Side-chain chemistry of a nanobody directed at Fe2+ transport system protein A

The site considered here, on Fe2+ transport system protein A from Rhodospirillales, sets greasy and polar groups side by side. Methionines, a tyrosine and a leucine lie among serines, arginines and exposed backbone, so a binder must cover nonpolar surface without stranding groups that need hydrogen bonds. The structures and the effect of each sequence change are computed, not measured.

The target sequence is: MIDDCNDCCGDTKNDKTLADLKAGEQSTIICISGDDSLKRRLSSMGVVKGTQISLDRKAPLGDPRAYELMGYKLSLRQAEAKQIVIEG

The starting nanobody, numbered sequentially rather than by an antibody scheme, is: EVQLVESGGGVVQPGGSLRLSCAASGSISSNNVMAWYRQAPGKQRELVALITYSGNTYSADSVKGRFTISRVNAKDTVYLQMNSLRPEDTALYYCYMIEIGYYYNEEYWGQGTLVTVSS

Each mutant is compared with the working design, the best so far, which is initially this nanobody. Edited residues always belong to the binder.

The first mutant carries Y96W and Y103Q in CDR3, where Y96 hydrogen-bonds to the target's helical S44 and Y103 rests on target P64. It is predicted to be a much weaker binder than the working design. No reliable pose emerges. Tryptophan is bulkier and lacks the hydroxyl, so it may fit poorly against S44, although Y103Q could also be responsible.

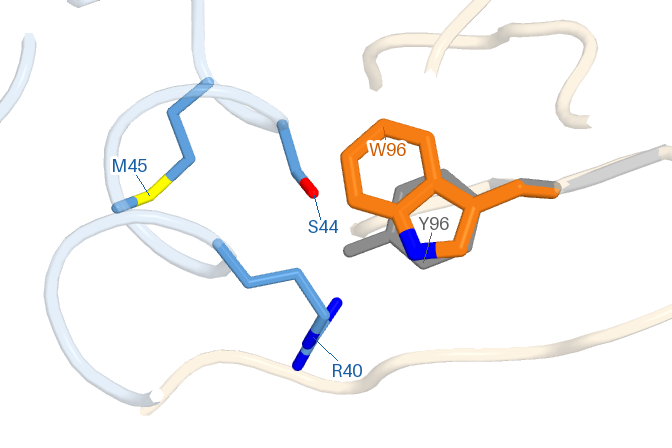
Y96W, overlaid on the earlier pose, near target R40, S44 and M45, with the old side chain gray, the new one orange and target residues blue. In every panel, a dashed line is a polar contact in that particular model; the text counts only contacts that most of the models share.

In CDR2, S54T and Y58V replace a serine that hydrogen-bonds to the backbone of target M70 and a tyrosine that lies against target V48. This mutant should bind far less avidly, according to the prediction. Its placement is uncertain, but valine plausibly falls short of the surface that the ring covers.

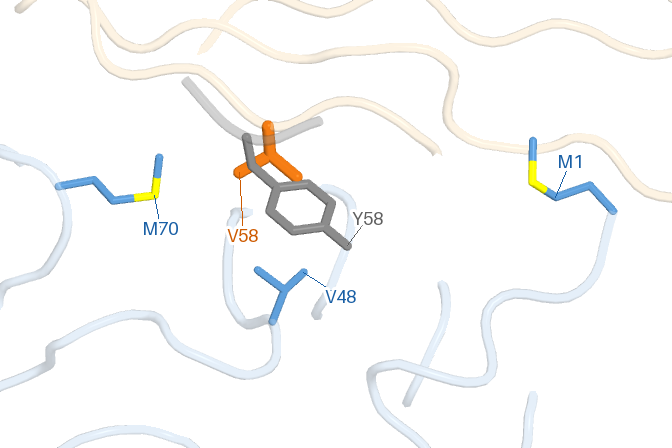
Y58V beside target M1, V48 and M70.

The next mutant combines L50E, Y96R and Y103E. L50, in CDR2, touches target G46 and M70, while the two tyrosines meet target S44 and P64. Were the binder to take on these edits, the expected result would be a large loss of binding. The complex cannot be modelled with confidence. A carboxylate beside the methionine and an arginine near target R40 are both possible liabilities.

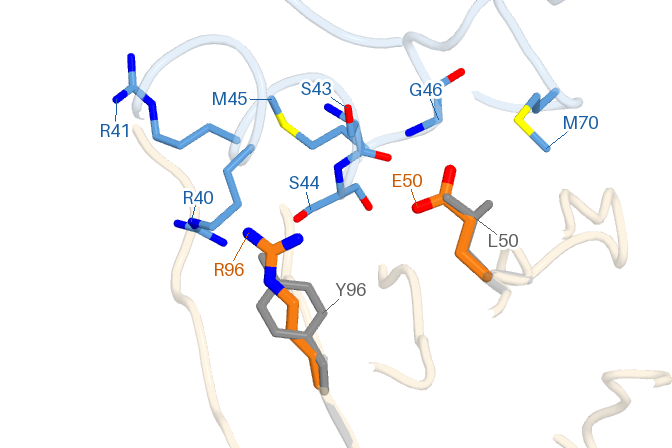
L50E and Y96R, overlaid on the earlier pose, near target R40, S44, G46 and M70.

N56S shortens a CDR2 residue lying on target M70, and Y103E again replaces the ring on target P64. Together they push predicted binding downward. S56 keeps its contact and adds a hydrogen bond to the M70 backbone, but E103 finds no stable partner. The new bond may not make up for what is lost at 103.

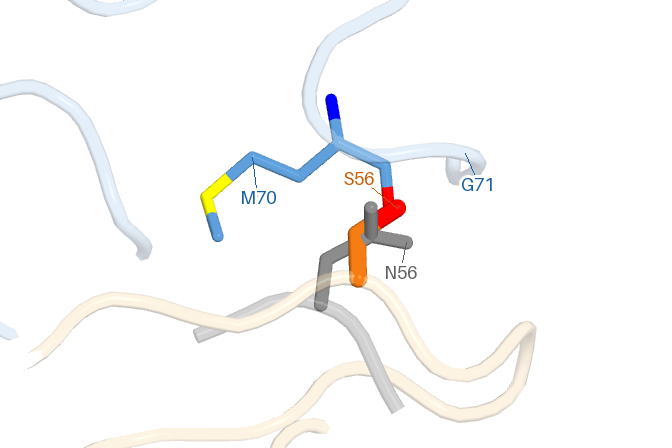
N56S beside target M70 and G71.

T52N and T57I in CDR2 are tested with Y102E in CDR3. T52 hydrogen-bonds to the target's M70 backbone and packs against M70 and Y72, whereas T57 only grazes M70. Y102 covers target P64 and S75 and bonds to the P64 backbone. The computed outcome is a much weaker binder, with no dependable pose. Two well-connected residues give way to more polar ones, and either could be the cause.

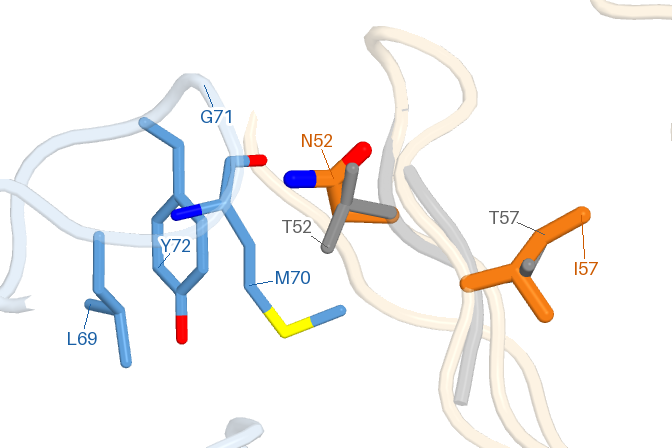
T52N and T57I, overlaid on the earlier pose, near target M70, G71 and Y72.

L50H and S54N alter the leucine against target G46 and M70 and the serine bonded to the M70 backbone. The mutant is expected to bind far less avidly than the working design. With no trustworthy structure, one can only suggest that a polar imidazole is a poor substitute for leucine beside a methionine.

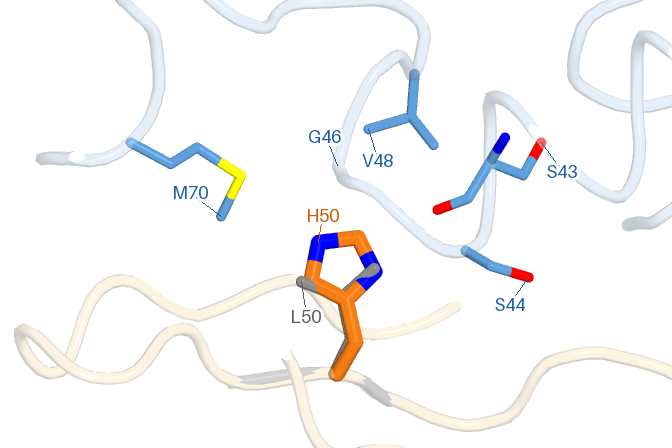
L50H, overlaid on the earlier pose, near target S44, G46 and M70.

N31F enlarges a CDR1 residue that just brushes target Y72 and K73, and Y102L replaces the tyrosine on target P64 and S75. Adopting both would bring a steep predicted loss of binding. The pose is again unresolved. Leucine remains hydrophobic but offers neither a flat ring nor a hydroxyl for the P64 backbone, which may matter.

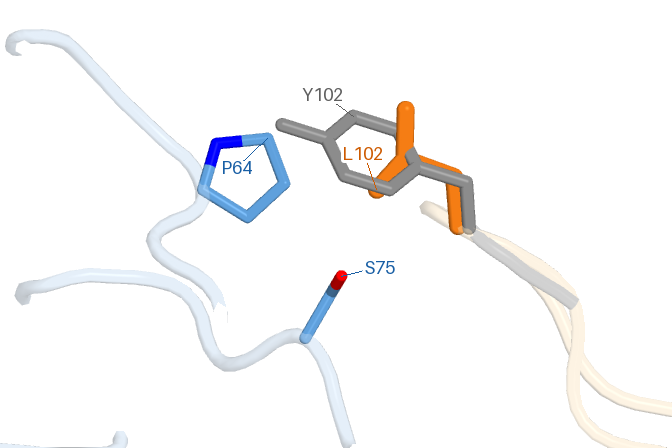
Y102L, overlaid on the earlier pose, near target P64 and S75.

S54N, Y58I and Y103D change the residues that meet the target's M70 backbone, V48 and P64, respectively. They drive modelled binding sharply down. N54 now bonds to the target's G71 backbone, I58 touches target I2 and M70, and D103 forms a salt bridge with target R77. Binder L50 shifts from target M70 to S44, and binder N56 gains a bond to the M70 backbone, while T52 and Y102 lose their bonds to the target backbone. The new salt bridge apparently cannot pay for this rearrangement.

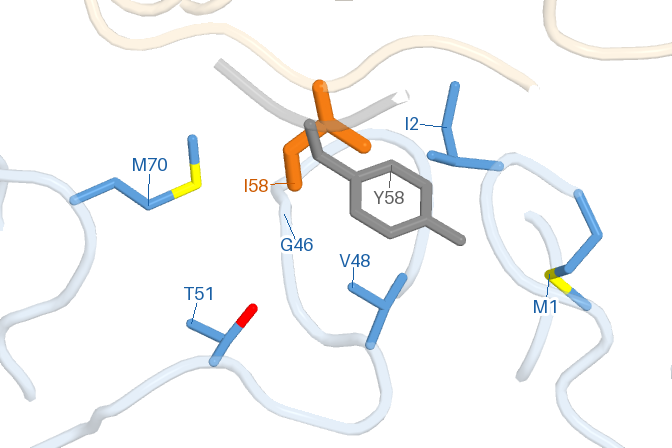
Y58I beside target I2, V48 and M70.

Another mutant joins V33S in CDR1 with I98L and Y102L in CDR3. The original residues pack against target Y72, M45 and the P64/S75 pair, respectively. The prediction is for a far weaker binder, and no convincing pose is found. Serine offers Y72 less nonpolar surface and leucine branches differently from isoleucine, so packing may suffer in several places.

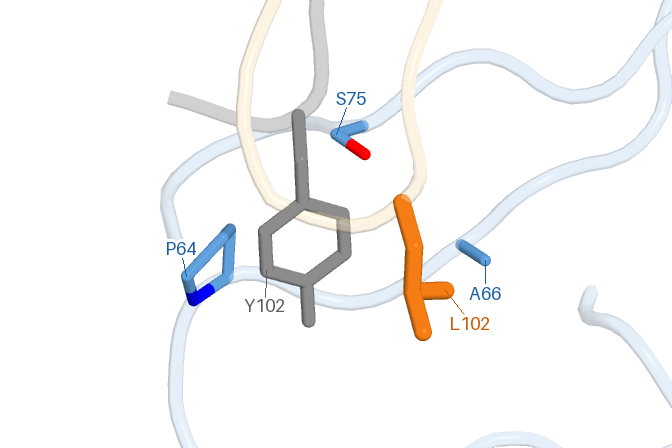
Y102L beside target P64, A66 and S75.

Y58M replaces the ring on target V48, and I100W enlarges a CDR3 residue nestled among target M45, Y72 and L74. This mutant should, by computation, bind much less avidly. Its geometry is uncertain, but an indole may be too large for the space that isoleucine fills.

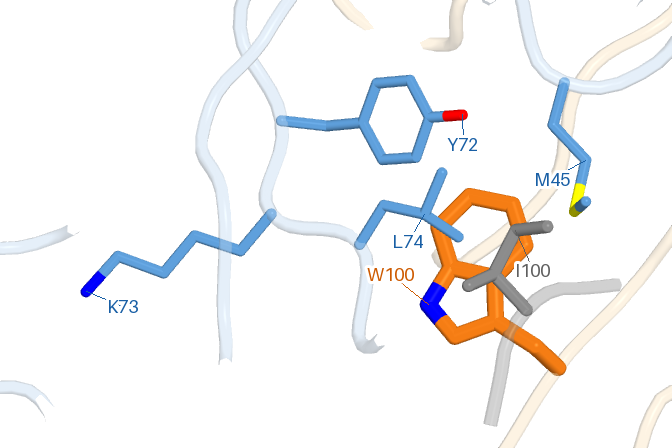
I100W, overlaid on the earlier pose, near target M45, Y72 and L74.

T57L, Y58Q and Y96F alter a marginal contact with target M70, the packing on target V48 and the hydrogen bond to target S44. Were the binder to accept all three, a loss of binding would be expected. L57 stays peripheral, and Q58 leaves V48 for target M70, bonding to target T51 and the G46 backbone. F96 still touches S44 but cannot hydrogen-bond to it. Binder E107 also loses its salt bridge with target R40, and Y102 its packing on target S75. These losses probably outweigh the glutamine's new bonds.

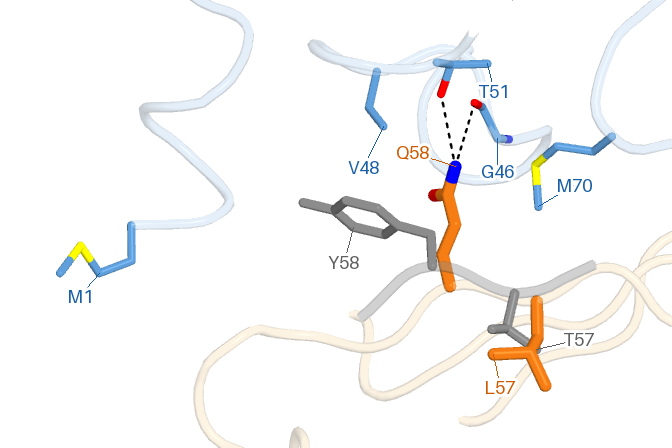
Y58Q and T57L beside target G46, V48, T51 and M70.

Y96E replaces the tyrosine bonded to target S44, and N105H changes a CDR3 residue that scarcely reaches target M45. The pair pushes predicted binding upward. E96 keeps a hydrogen bond to S44 and adds a salt bridge with target R40, H105 settles against M45, and binder I98 gains contact with S44. A smaller polar group at 96 and a ring at 105 both appear to suit the helix, though their contributions cannot be separated. This mutant becomes the working design.

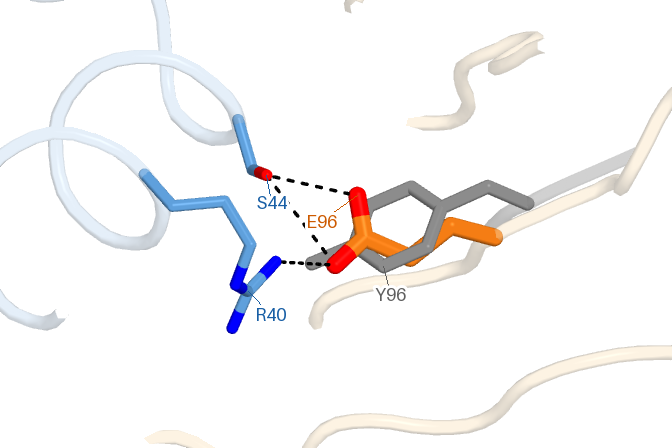
Y96E beside target R40 and S44.

T52P, Y103R and E107D are made on this background. T52 bonds to the target's M70 backbone and touches M70 and Y72. Y103 rests on target P64 and bonds through its own backbone to target R77, while E107, in CDR3, pairs with target R40. The result is a stronger predicted binder, and all three edits are carried forward. P52 keeps the packing without the hydrogen bond, R103 keeps the backbone bond, and D107 has no lasting contact. Binder Y102 trades its bond to the P64 backbone and its packing on target S75 for a bond from its own backbone to S75. Binder H105 now packs on S75, and N31 bonds to the target's K73 backbone. The edited residues' own contacts do not explain the gain, which may come from a better seating of the loops.

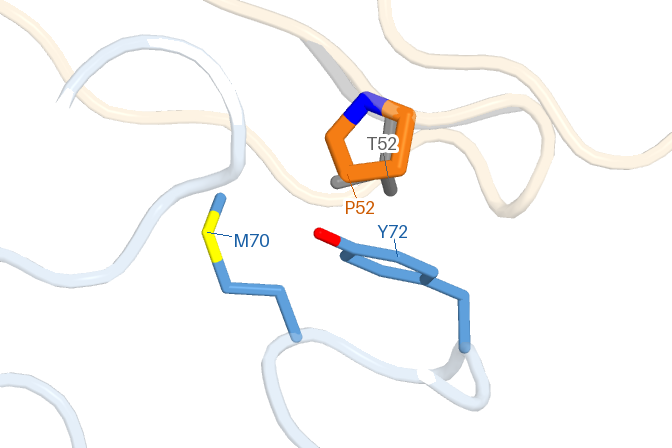
T52P beside target M70 and Y72.

V33I and Y58T change the residues on target Y72 and V48. They are accompanied by H105L, at a histidine that now touches target M45, L74 and S75 and bonds to the S75 backbone. This mutant is computed to bind far less avidly, and it lacks a credible pose. Leucine cannot make the histidine's hydrogen bond, which is one possible cause among three edits.

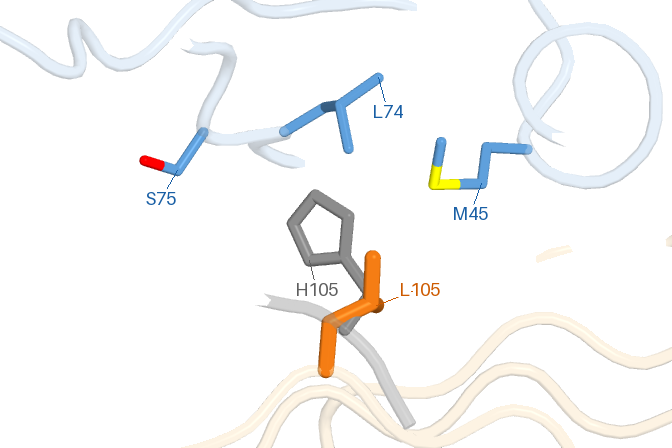
H105L, overlaid on the earlier pose, near target M45, L74 and S75.

L50I, S54Q and E96N come next. At this stage L50 touches target S44, G46 and M70, S54 bonds to the M70 backbone and touches target G71, and E96 bonds to S44 without a steady salt bridge. Taking on these edits would give a predicted improvement in binding, so they enter the working design. I50 touches only M70, Q54 barely engages the target, and N96 preserves the S44 bond, suggesting that position 96 needs no charge. Binder N56 gains a backbone-to-backbone bond with M70, I98 reaches target R41, and R103 bonds to the target's D63 backbone. These gains may outweigh the loss of the binder's N31 bond, P52 packing on M70 and H105 packing on target S75.

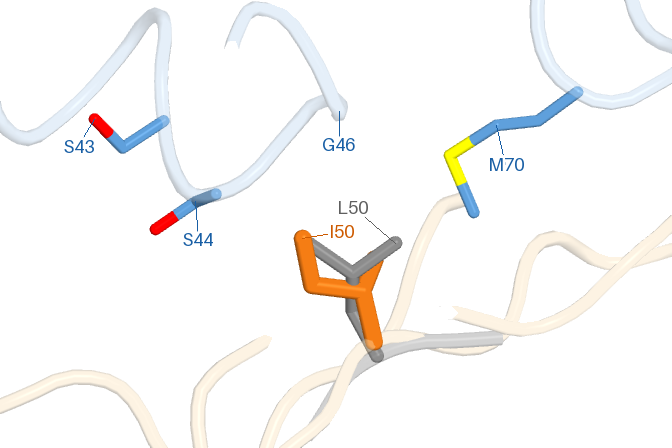
L50I beside target S44, G46 and M70.

I50L restores leucine against target M70, P52N replaces the proline on target Y72, and H105N removes the ring that lies on target M45 and bonds to the S75 backbone. These edits send predicted binding steeply downward, leaving no reliable pose. Both asparagines offer less nonpolar surface than the rings they replace, a plausible but unisolated cause.

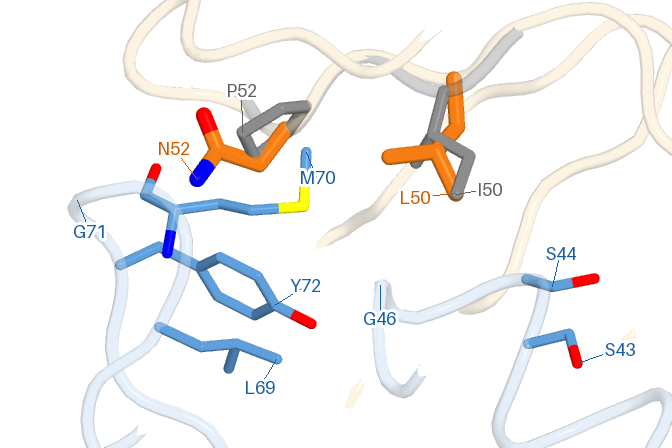
I50L and P52N, overlaid on the earlier pose, near target G46, M70 and Y72.

Y58F removes the hydroxyl from a ring now spanning target V48 and M70, and H105D puts an acid in place of the histidine at target M45 and S75. The mutant is a much weaker binder in the prediction. F58 retains both contacts, whereas D105 abandons M45 and S75 for a salt bridge with target R41. Binder Y37, Y102 and R103 lose hydrogen bonds to target R40, S75 and D63, respectively. The contacts point toward H105D, which may pull CDR3 out of position, although Y58F is not tested alone.

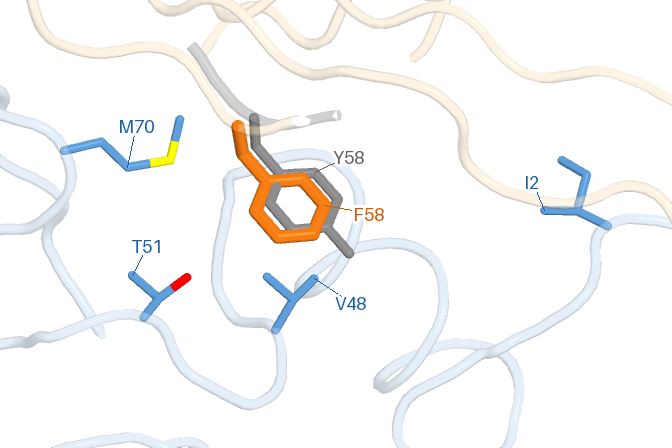
Y58F beside target V48, T51 and M70.

V33A and N56S shrink the residues against target Y72 and M70, while D107Y replaces an aspartate that by now forms a salt bridge with target R40. This mutant should bind far less avidly, as modelled. No pose is dependable, but reduced packing and the missing charge are both reasonable explanations.

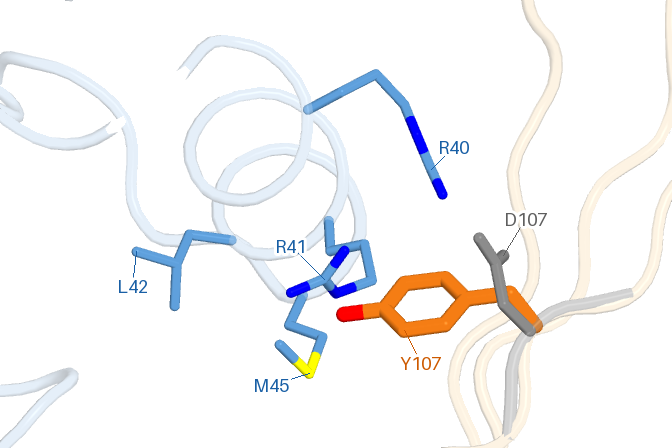
D107Y, overlaid on the earlier pose, near target R40, R41 and M45.

The best design overall therefore carries L50I, T52P, S54Q, Y96N, Y103R, N105H and E107D. Its predicted binding is far better than that of the starting nanobody, and its interface is modelled with confidence.

Its sequence is: EVQLVESGGGVVQPGGSLRLSCAASGSISSNNVMAWYRQAPGKQRELVAIIPYQGNTYSADSVKGRFTISRVNAKDTVYLQMNSLRPEDTALYYCNMIEIGYRYHEDYWGQGTLVTVSS

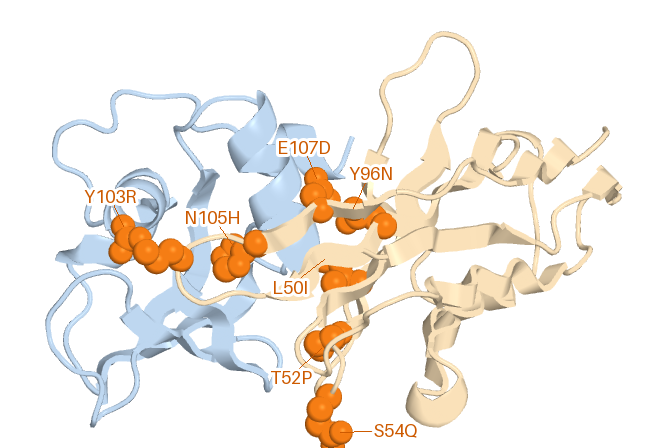
The whole final complex, with the target pale blue, the binder pale orange and the side chains that differ from the start as orange spheres.

Because every mutant combines edits, the preferences of single positions remain inferences. The predictions favor compact hydrophobic side chains at the core, with binder I98 and I100 on target M45, V33, P52 and I100 on target Y72, and I50 on target M70. Around these they favor tyrosine at binder 58 over target V48 and M70, tyrosine at 102 over target P64, and histidine at 105, which both packs on M45 and bonds to the target's S75 backbone. Target S44 is best met by a modest polar partner at binder 96, asparagine or glutamate, and target R40 by an acid at 107, supported by framework Y37 and W109. Binder N56 and R103 secure the edges through bonds to the target's M70 and D63 backbone.

The predictions disfavor mutants with tryptophan at binder 96 or 100, arginine at 96, polar residues at 50, acids at 102, 103 or 105, or any tested replacement at 33, 58 or 102. A new salt bridge appears to be a poor trade when it comes at the cost of existing packing and backbone hydrogen bonds.